# Side-chain swaps in a minibinder against a Nocardia Knr4/Smi1-like protein

The target is a Knr4/Smi1-like domain-containing protein from Nocardia.

Target sequence: MAAITTLSAEQKRWHEADKVKGVDSSWKLTPPNPAATDAEIQAAEQRLASKLDDQLKDWLRHANGWNNFSGGDSLYPASELTRDSHERTFLLETLQINDVTPAELEMDSFDSLIVIGGNRQSYFIVTTGCGDHSRPSAPVWEIDGDHKKYARLEEFIQSTIDLMKSSKH

Starting binder: PISLDELLALIAAGKDVEKQQENLQAHFAIYMAIKNSGATGAASLEKMRRTKEAFAAYKVFVKRSHKRRRGLL

The two are predicted to dock like this:
């Protein structure tokens, strides 16, 4: 997966840039996790009561989570895709009090909202569950007080690569 | 929970993001209790308004903090 190689190179460059500034990074340089098995992906789908899109499943089959893949932001393994995290609860509360509707995130209900990454506190990467049948892709949203749409996971990953390459960090 | 005045001040000072998240959640619970009861009193409506204000302040803070970490600010 060329994107993983490119991200790994940028991750290392960002980490080294912190060292050059004489500041130990608040995040650790970590490699992507080994590939998810089909059983791990199926267990996540059962726990979520929803299918994941094919792009996300393909990503997990190459990297089953990746701590600190972009600075202090992570992508989660299949085992952490759940509706019952404190992180997800806080995100839903924030969306609700800010009058963000499911329709604004192109969802029928926030029950479909899956947190697939972030920093667990202030930055969330989310996607929409596919319900009964997997689809080739699903939108991905960055939520950091506002919400920004990517049409599919591939576009989010490329945007992260472009950001990391362009940043003077 | 700490008062909304204290919470707004701590958010403005940028202190202890995780603790402010917990404080916001405590006030969100009160907000929802008022909303679900059919909010009728001026004190209840003001409490709801101020809770939304605290979440808005937190939103501004976290957006700026995340941009700074990514080198965008």
């Amino acid at each position: 997966m060329a994107a993983i190689t490119t991200l790994s190179a940028e991750q290392k460059r960002w980490h080294e840039a912190d060292k050059v500034k004489g500041v130990d990074s608040s995040w650790k340089l970590t490699p992507p996790n080994p590939a998810a098995t089909d059983a791990e992906i199926q267990a996540a789908e059962q726990r979520l009561a929803s299918k994941l899109d094919d792009q996300l499943k393909d990503w997990l089959r190459h990297a089953n989570g990746w701590n600190n893949f972009s600075g202090g932001d992570s992508l989660y393994p299949a085992s952490e895709l759940t509706r019952d995290s404190h992180e997800r609860t806080f995100l839903l509360e924030t969306l609700q009090i800010n009058d963000v509707t499911p329709a604004e995130l192109e969802m029928d209900s926030f029950d479909s909202l899956i947190v697939i990454g972030g920093n667990r506190q202030s930055y969330f990467i989310v996607t929409t569950g596919c319900g009964d049948h997997s689809r080739p892709s699903a939108p991905v949203w960055e939520i950091d007080g506002d919400h920004k749409k990517y049409a599919r996971l591939e576009e989010f990953i490329q945007s992260t690569i472009d950001l990391m390459k362009s940043s003077k960090h | 929970p700490i008062s909304l005045d204290e919470l707004l001040a701590l958010i403005a000072a940028g202190k202890d993001v995780e603790k402010q998240q917990e404080n916001l959640q405590a006030h969100f619970a009160i907000y929802m209790a008022i909303k679900n009861s059919g909010a009728t009193g001026a004190a209840s409506l003001e409490k709801m308004r101020r809770t939304k204000e605290a979440f808005a302040a937190y939103k501004v803070f976290v957006k700026r903090s995340h941009k700074r970490r990514r080198g965008l600010l």

Nothing here is measured in a lab: both the structures and the effect of each swap are computed predictions.

## Round 1: V62Y

Binder V62, in helix 3, rests against the target's loop residue S122. With tyrosine here, the design is predicted to bind far more weakly than the starting sequence, which remains the template. The model no longer places the binder with confidence. A large aromatic ring probably cannot fit where valine meets the loop.

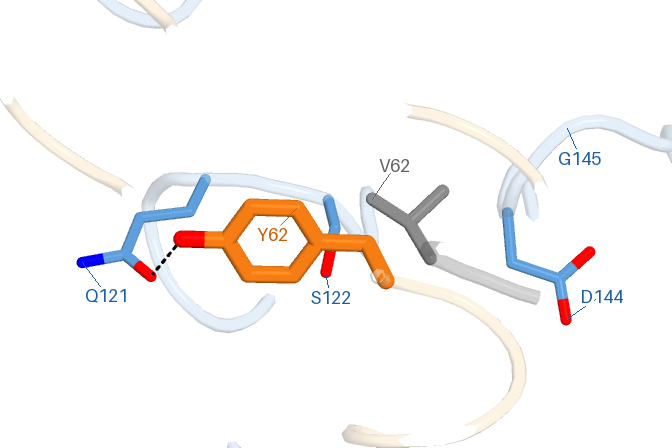
V62Y near target Q121, S122, D144 and G145, with the old side chain gray, the new one orange and target residues blue. Each close-up shows one of several predicted models, with close polar atoms joined by dashes; the text counts only contacts that most of the models share.

## Round 2: A26R and S65T

Neither A26 in binder helix 2 nor S65 in helix 3 keeps a steady contact with the target. The pair is predicted to be strongly deleterious and is dropped. No reliable complex emerges, and the contacts explain neither why nor which swap is responsible.

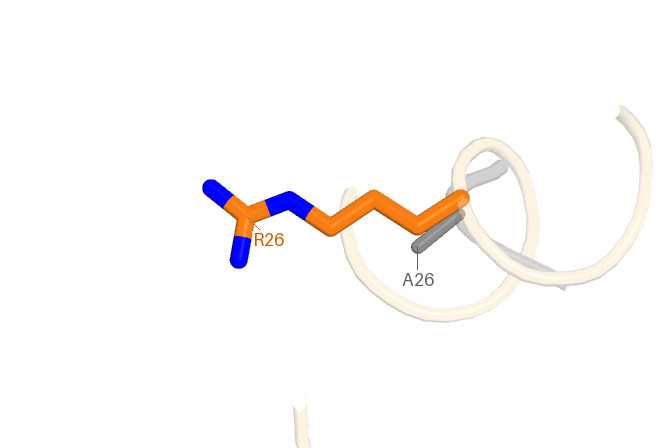
A26R, with no target residue close enough to draw.

## Round 3: H66M

H66, in binder helix 3, hydrogen-bonds to target D73 and lies against both D73 and Y123. Predicted affinity is much lower with methionine, so the template keeps histidine. The binding pose becomes uncertain. Methionine could cover an aromatic ring but cannot donate a hydrogen bond to aspartate, suggesting that the polar contact matters.

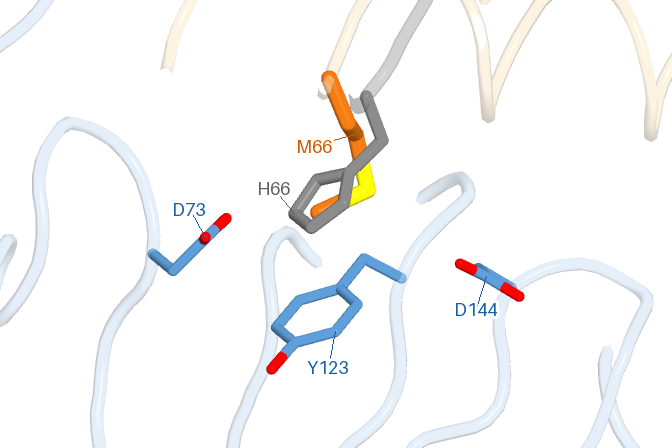
H66M beside target D73, Y123 and D144.

## Round 4: R70I

Near the end of helix 3, binder R70 forms a salt bridge with target D73, hydrogen-bonds to S70 and leans on W14. Isoleucine is predicted to weaken binding sharply and is not kept. The variant has no dependable pose, plausibly because a short hydrocarbon side chain can replace neither of arginine's polar interactions.

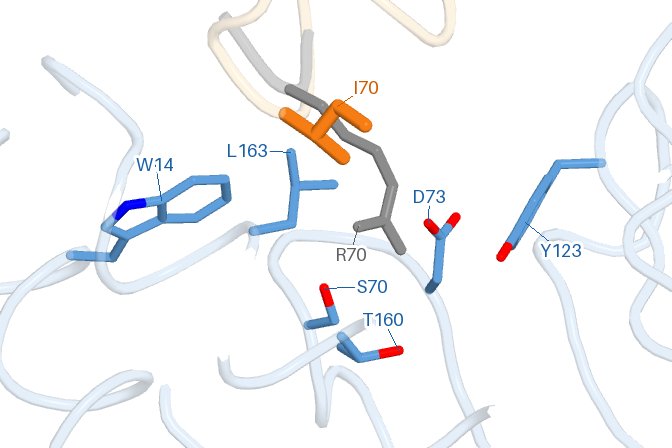
R70I among target W14, S70, D73, Y123, T160 and L163.

## Round 5: F55L

Binder F55, in helix 3, sits against F90, T94 and I97 on a target helix. The swap to leucine is expected to reduce affinity greatly, and F55 stays. The model cannot settle on a docking arrangement. Leucine is still hydrophobic, but it is likely too small, or the wrong shape, to span this patch as the flat ring does.

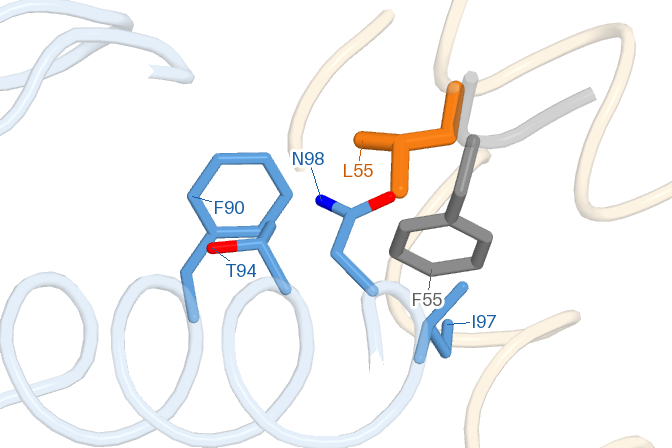
F55L facing target F90, T94, I97 and N98.

## Round 6: L8F and V60E

L8 lies in binder helix 1 and V60 in helix 3, both without lasting target contacts. This variant is predicted to bind more tightly and becomes the template.

The new side chains make no steady contact either. Elsewhere, binder V17 now meets target Q121, while binder R70 trades its hydrogen bond to target S70 for one to Y123 and adds a salt bridge with E142. The benefit may be indirect, through the binder's fold or charge, and cannot be assigned to either swap.

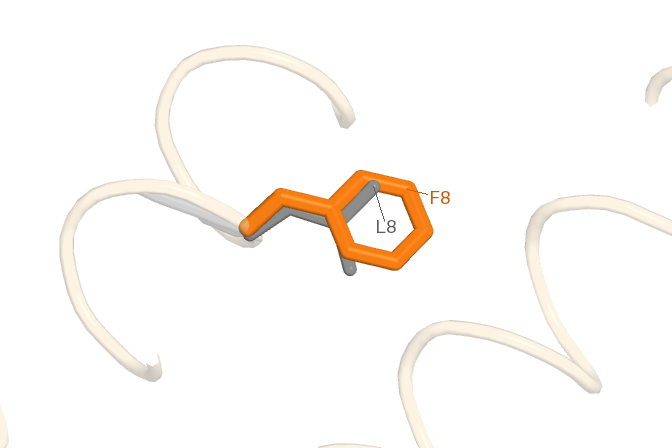
L8F, with no target residue in drawing range.

## Round 7: A42S and L45Q

Binder A42 and L45, early in helix 3, have no regular partner on the target. Making both polar is predicted to be neutral, and the template is unchanged. S42 and Q45 also stay clear of the target, which may be why they are tolerated.

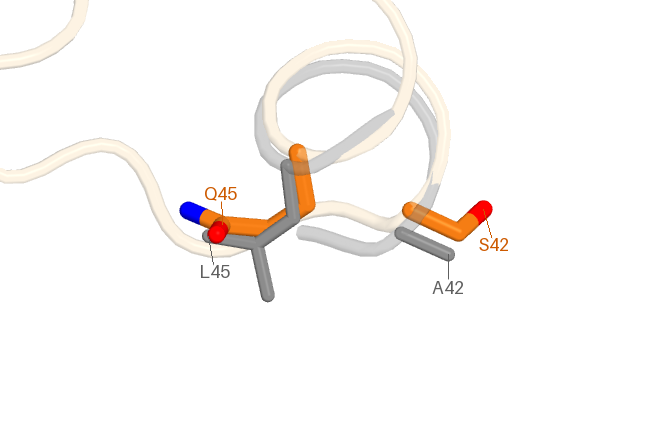
A42S and L45Q, with no target residue near enough to show.

## Round 8: K59D and K63Y

In the template, both helix 3 lysines form salt bridges with target D146, and K59 also touches G145. The double swap is predicted to bind much more weakly and is set aside.

D59 only grazes target T94 and N98, Y63 lies against D144, and binder R70 loses its contacts with target Y123 and L163. Removing two positive charges and adding a negative one beside an acidic loop is a likely cause, though the two swaps' shares are unknown.

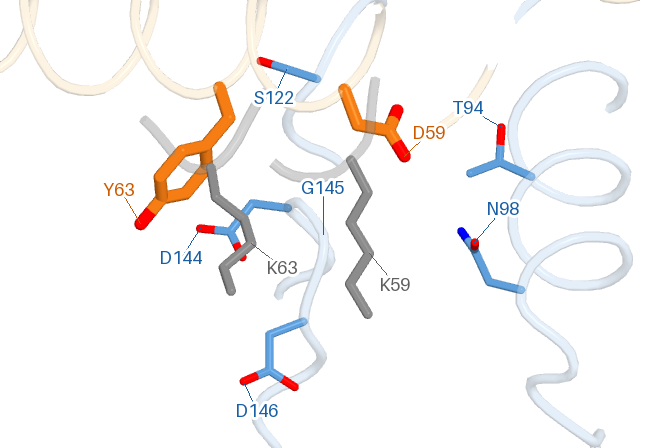
K59D and K63Y near target T94, N98, S122, D144, G145 and D146.

## Round 9: F28Q and Y31R

On binder helix 2, F28 covers target E93, Q96 and I97, and Y31 also presses against I97. Predicted affinity falls steeply, so both aromatics stay. The variant cannot be docked with confidence. Two polar side chains probably make a poor cover for the hydrophobic I97, although this round does not separate their effects.

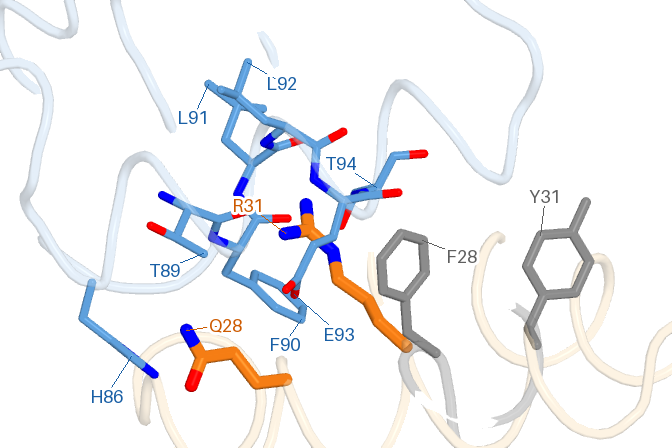
F28Q and Y31R overlaid on the template's pose, with target H86, T89, F90, L91, L92, E93 and T94.

## Round 10: V62S

Binder V62 now touches target D144 as well as S122. Serine is predicted to be highly deleterious, and the template retains valine. The binder shifts, S62 finds no steady partner, and binder K63 loses its salt bridge to target D146. Taken with V62Y, this suggests a snug site where tyrosine is too bulky and serine too small or polar.

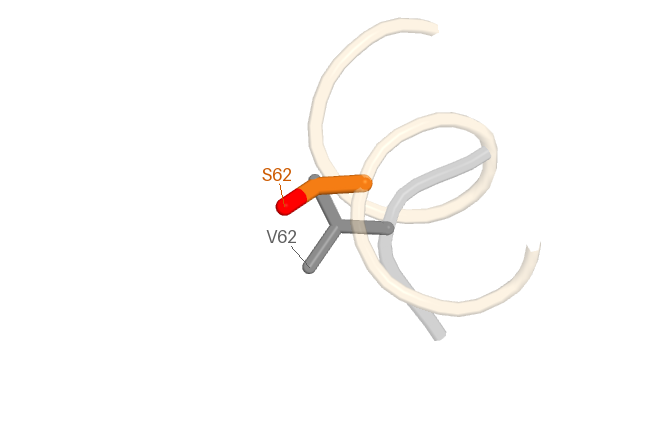
V62S, with the old binder overlaid on the new pose and no target residue close enough to draw.

## Round 11: M32G and T51V

M32, in binder helix 2, lies against target Q96, while T51 in helix 3 just brushes I97. Together the swaps are predicted to weaken binding substantially and are discarded.

Neither new residue holds a target contact, though binder F28 gains one with target F90 and binder F55 one with N98. Glycine removes the side chain that met Q96 and tends to destabilize helices, making it a plausible cause, but T51V may contribute.

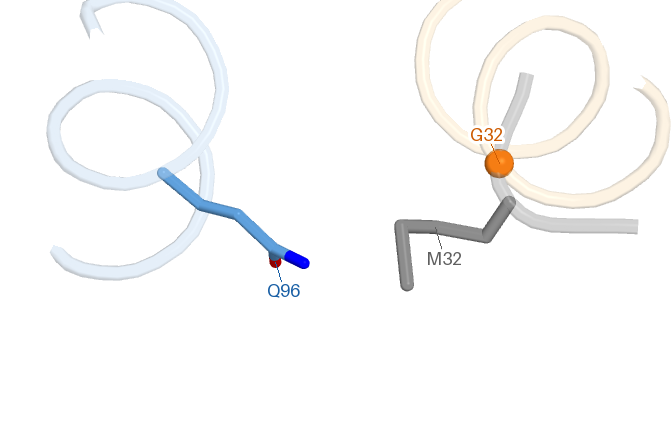
M32G beside target Q96.

## Round 12: R64E

Binder R64, in helix 3, makes no persistent contact with the target. The charge reversal is expected to enhance affinity, and it joins the template.

E64 has no steady target partner either, and binder R70 loses its hydrogen bond to target Y123, so the contacts do not explain the gain. One possibility is that glutamate steadies this lysine- and arginine-rich stretch of helix by easing charge repulsion.

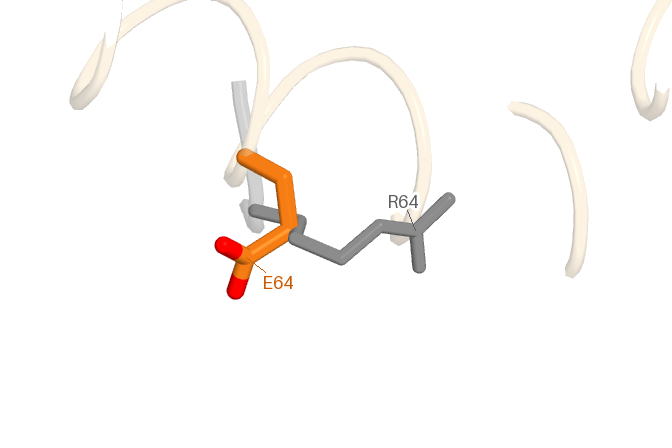
R64E, with no target residue within drawing distance.

## Round 13: Y31I

Binder Y31 contacts target I97 from helix 2. With isoleucine in its place, predicted affinity is far lower, and tyrosine is retained. No trustworthy pose remains. Hydrophobicity alone seems insufficient: the ring's reach may be needed, and a β-branched residue may suit the helix less well. This also fits round 9, where the ring was removed.

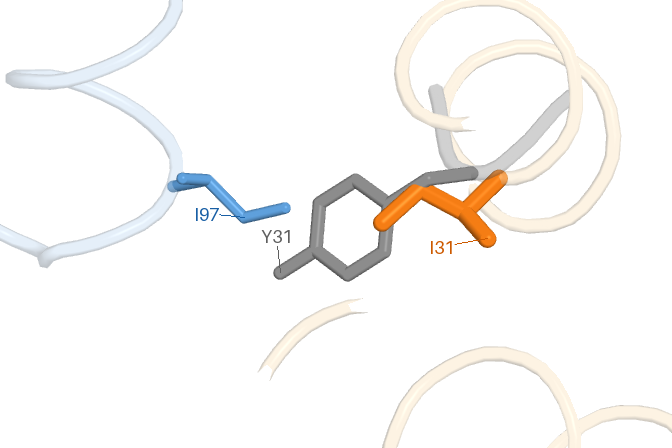
Y31I overlaid on the template's pose, next to target I97.

## Round 14: H66R

Binder H66 still hydrogen-bonds to target D73 and sits against D73 and Y123. Arginine is predicted to strengthen binding and is carried into the template.

R66 forms a salt bridge with D73 while staying against Y123. A full positive charge probably suits the aspartate better than histidine, which is often neutral, or the uncharged methionine of round 3.

Other contacts adjust. Binder F55 regains target F90, binder Y58 hydrogen-bonds to the backbone of target Q121, and binder Q21 moves its backbone hydrogen bond from target Q121 to R120. Binder K59 and K63 lose their respective links to target D146 and D144.

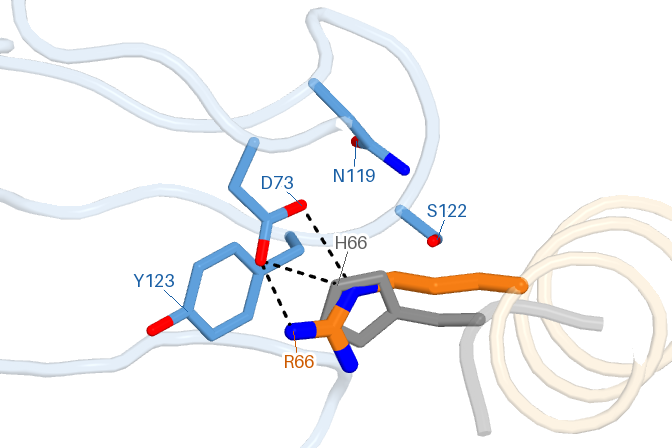
H66R with target D73, N119, S122 and Y123.

## Round 15: V17A and R69S

V17, in binder helix 2, rests on target Q121, and R69 in helix 3 lightly touches target W27. The two swaps are expected to reduce affinity sharply and are not adopted.

A17 hardly reaches Q121, and S69 has no steady contact. The previous round's new contacts at binder Q21, F55 and Y58 are undone, while binder K59 and K63 return to target D146. Shortening these peripheral side chains may let the binder settle less favorably, but neither swap is isolated.

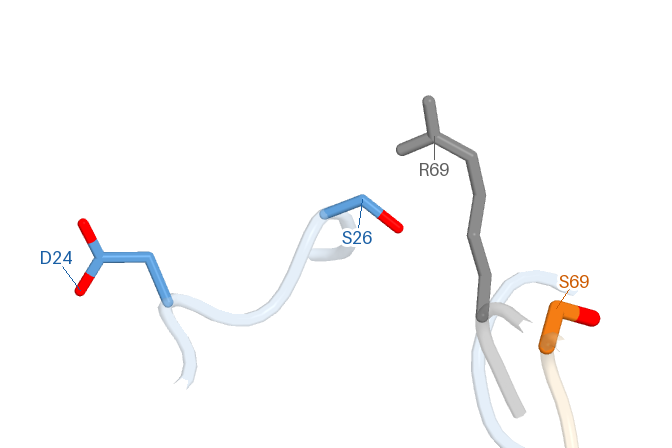
R69S near target D24 and S26.

## Round 16: R66Q

Binder R66 pairs with target D73 and lies along Y123. The glutamine variant is predicted to bind far more weakly, so arginine stays. The binder's placement becomes unreliable. Glutamine can donate hydrogen bonds, so polarity alone appears insufficient. Of the four residues tried here, the two that fare best, arginine and histidine, can carry a positive charge and offer a flat group to Y123.

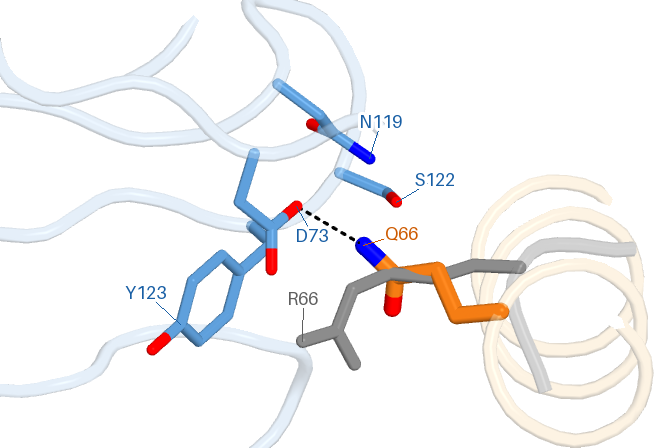
R66Q alongside target D73, N119, S122 and Y123.

## Round 17: L24I and L72I

L24, in binder helix 2, sits against target F90, while L72 in the binder's tail skims target S167. This pair is predicted to be strongly deleterious, leaving the template as it is.

I24 still meets F90, and I72 gains target W14, W27 and L163. However, binder F55 loses target F90, binder F28 loses Q96, and binder Q21 loses its hydrogen bond to the R120 backbone. Extra contacts at the tail apparently do not offset a disturbed center, and either swap could be the source.

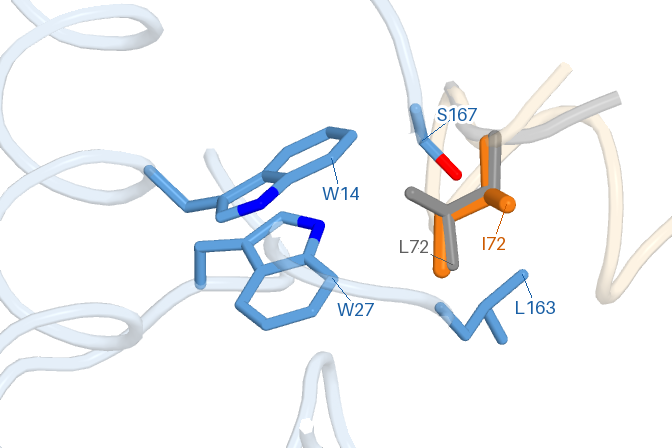
L72I among target W14, W27, L163 and S167.

## The resulting design

The best design is the round 14 template, carrying L8F, V60E, R64E and H66R. It is predicted to bind far more tightly than the starting binder, with a confidently modelled interface. Of the four changed residues, only R66 steadily contacts the target.

Final binder: PISLDELFALIAAGKDVEKQQENLQAHFAIYMAIKNSGATGAASLEKMRRTKEAFAAYKEFVKESRKRRRGLL

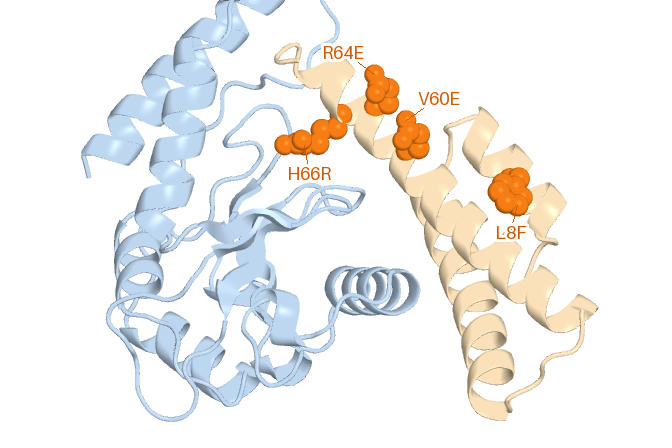
The final complex, with the target pale blue, the binder pale orange and side chains that differ from the start as orange spheres.

## What this target wants from a binder

The predictions favor broad nonpolar cover for the target helix bearing F90, T94 and I97. Binder L24, F28, Y31, F55 and Y58 provide it, and single swaps at 31 and 55 argue for aromatic rings over aliphatic substitutes. Around this patch, binder Q25 hydrogen-bonds to target H86 and E93, M32 meets Q96, and K52 pairs with D99.

At the target's 120–122 loop, the modelled interface uses backbone hydrogen bonds from binder Q21 and Y58, and it prefers a compact hydrophobic residue such as valine at binder position 62. Target D73 favors positive partners, with arginine the best residue tried at both 66 and 70. Lysines at binder 59 and 63, near the acidic D144–D146 loop, also seem worth keeping, though they were only changed together.

The predictions disfavor removing the aromatic rings, putting a much larger or a small polar residue at 62, and placing methionine, glutamine or isoleucine opposite D73. Glutamate is accommodated at the non-contacting binder positions 60 and 64, and it improves predicted binding on its own at 64. Positions without target contacts still need care, as the predicted loss with A26R and S65T shows.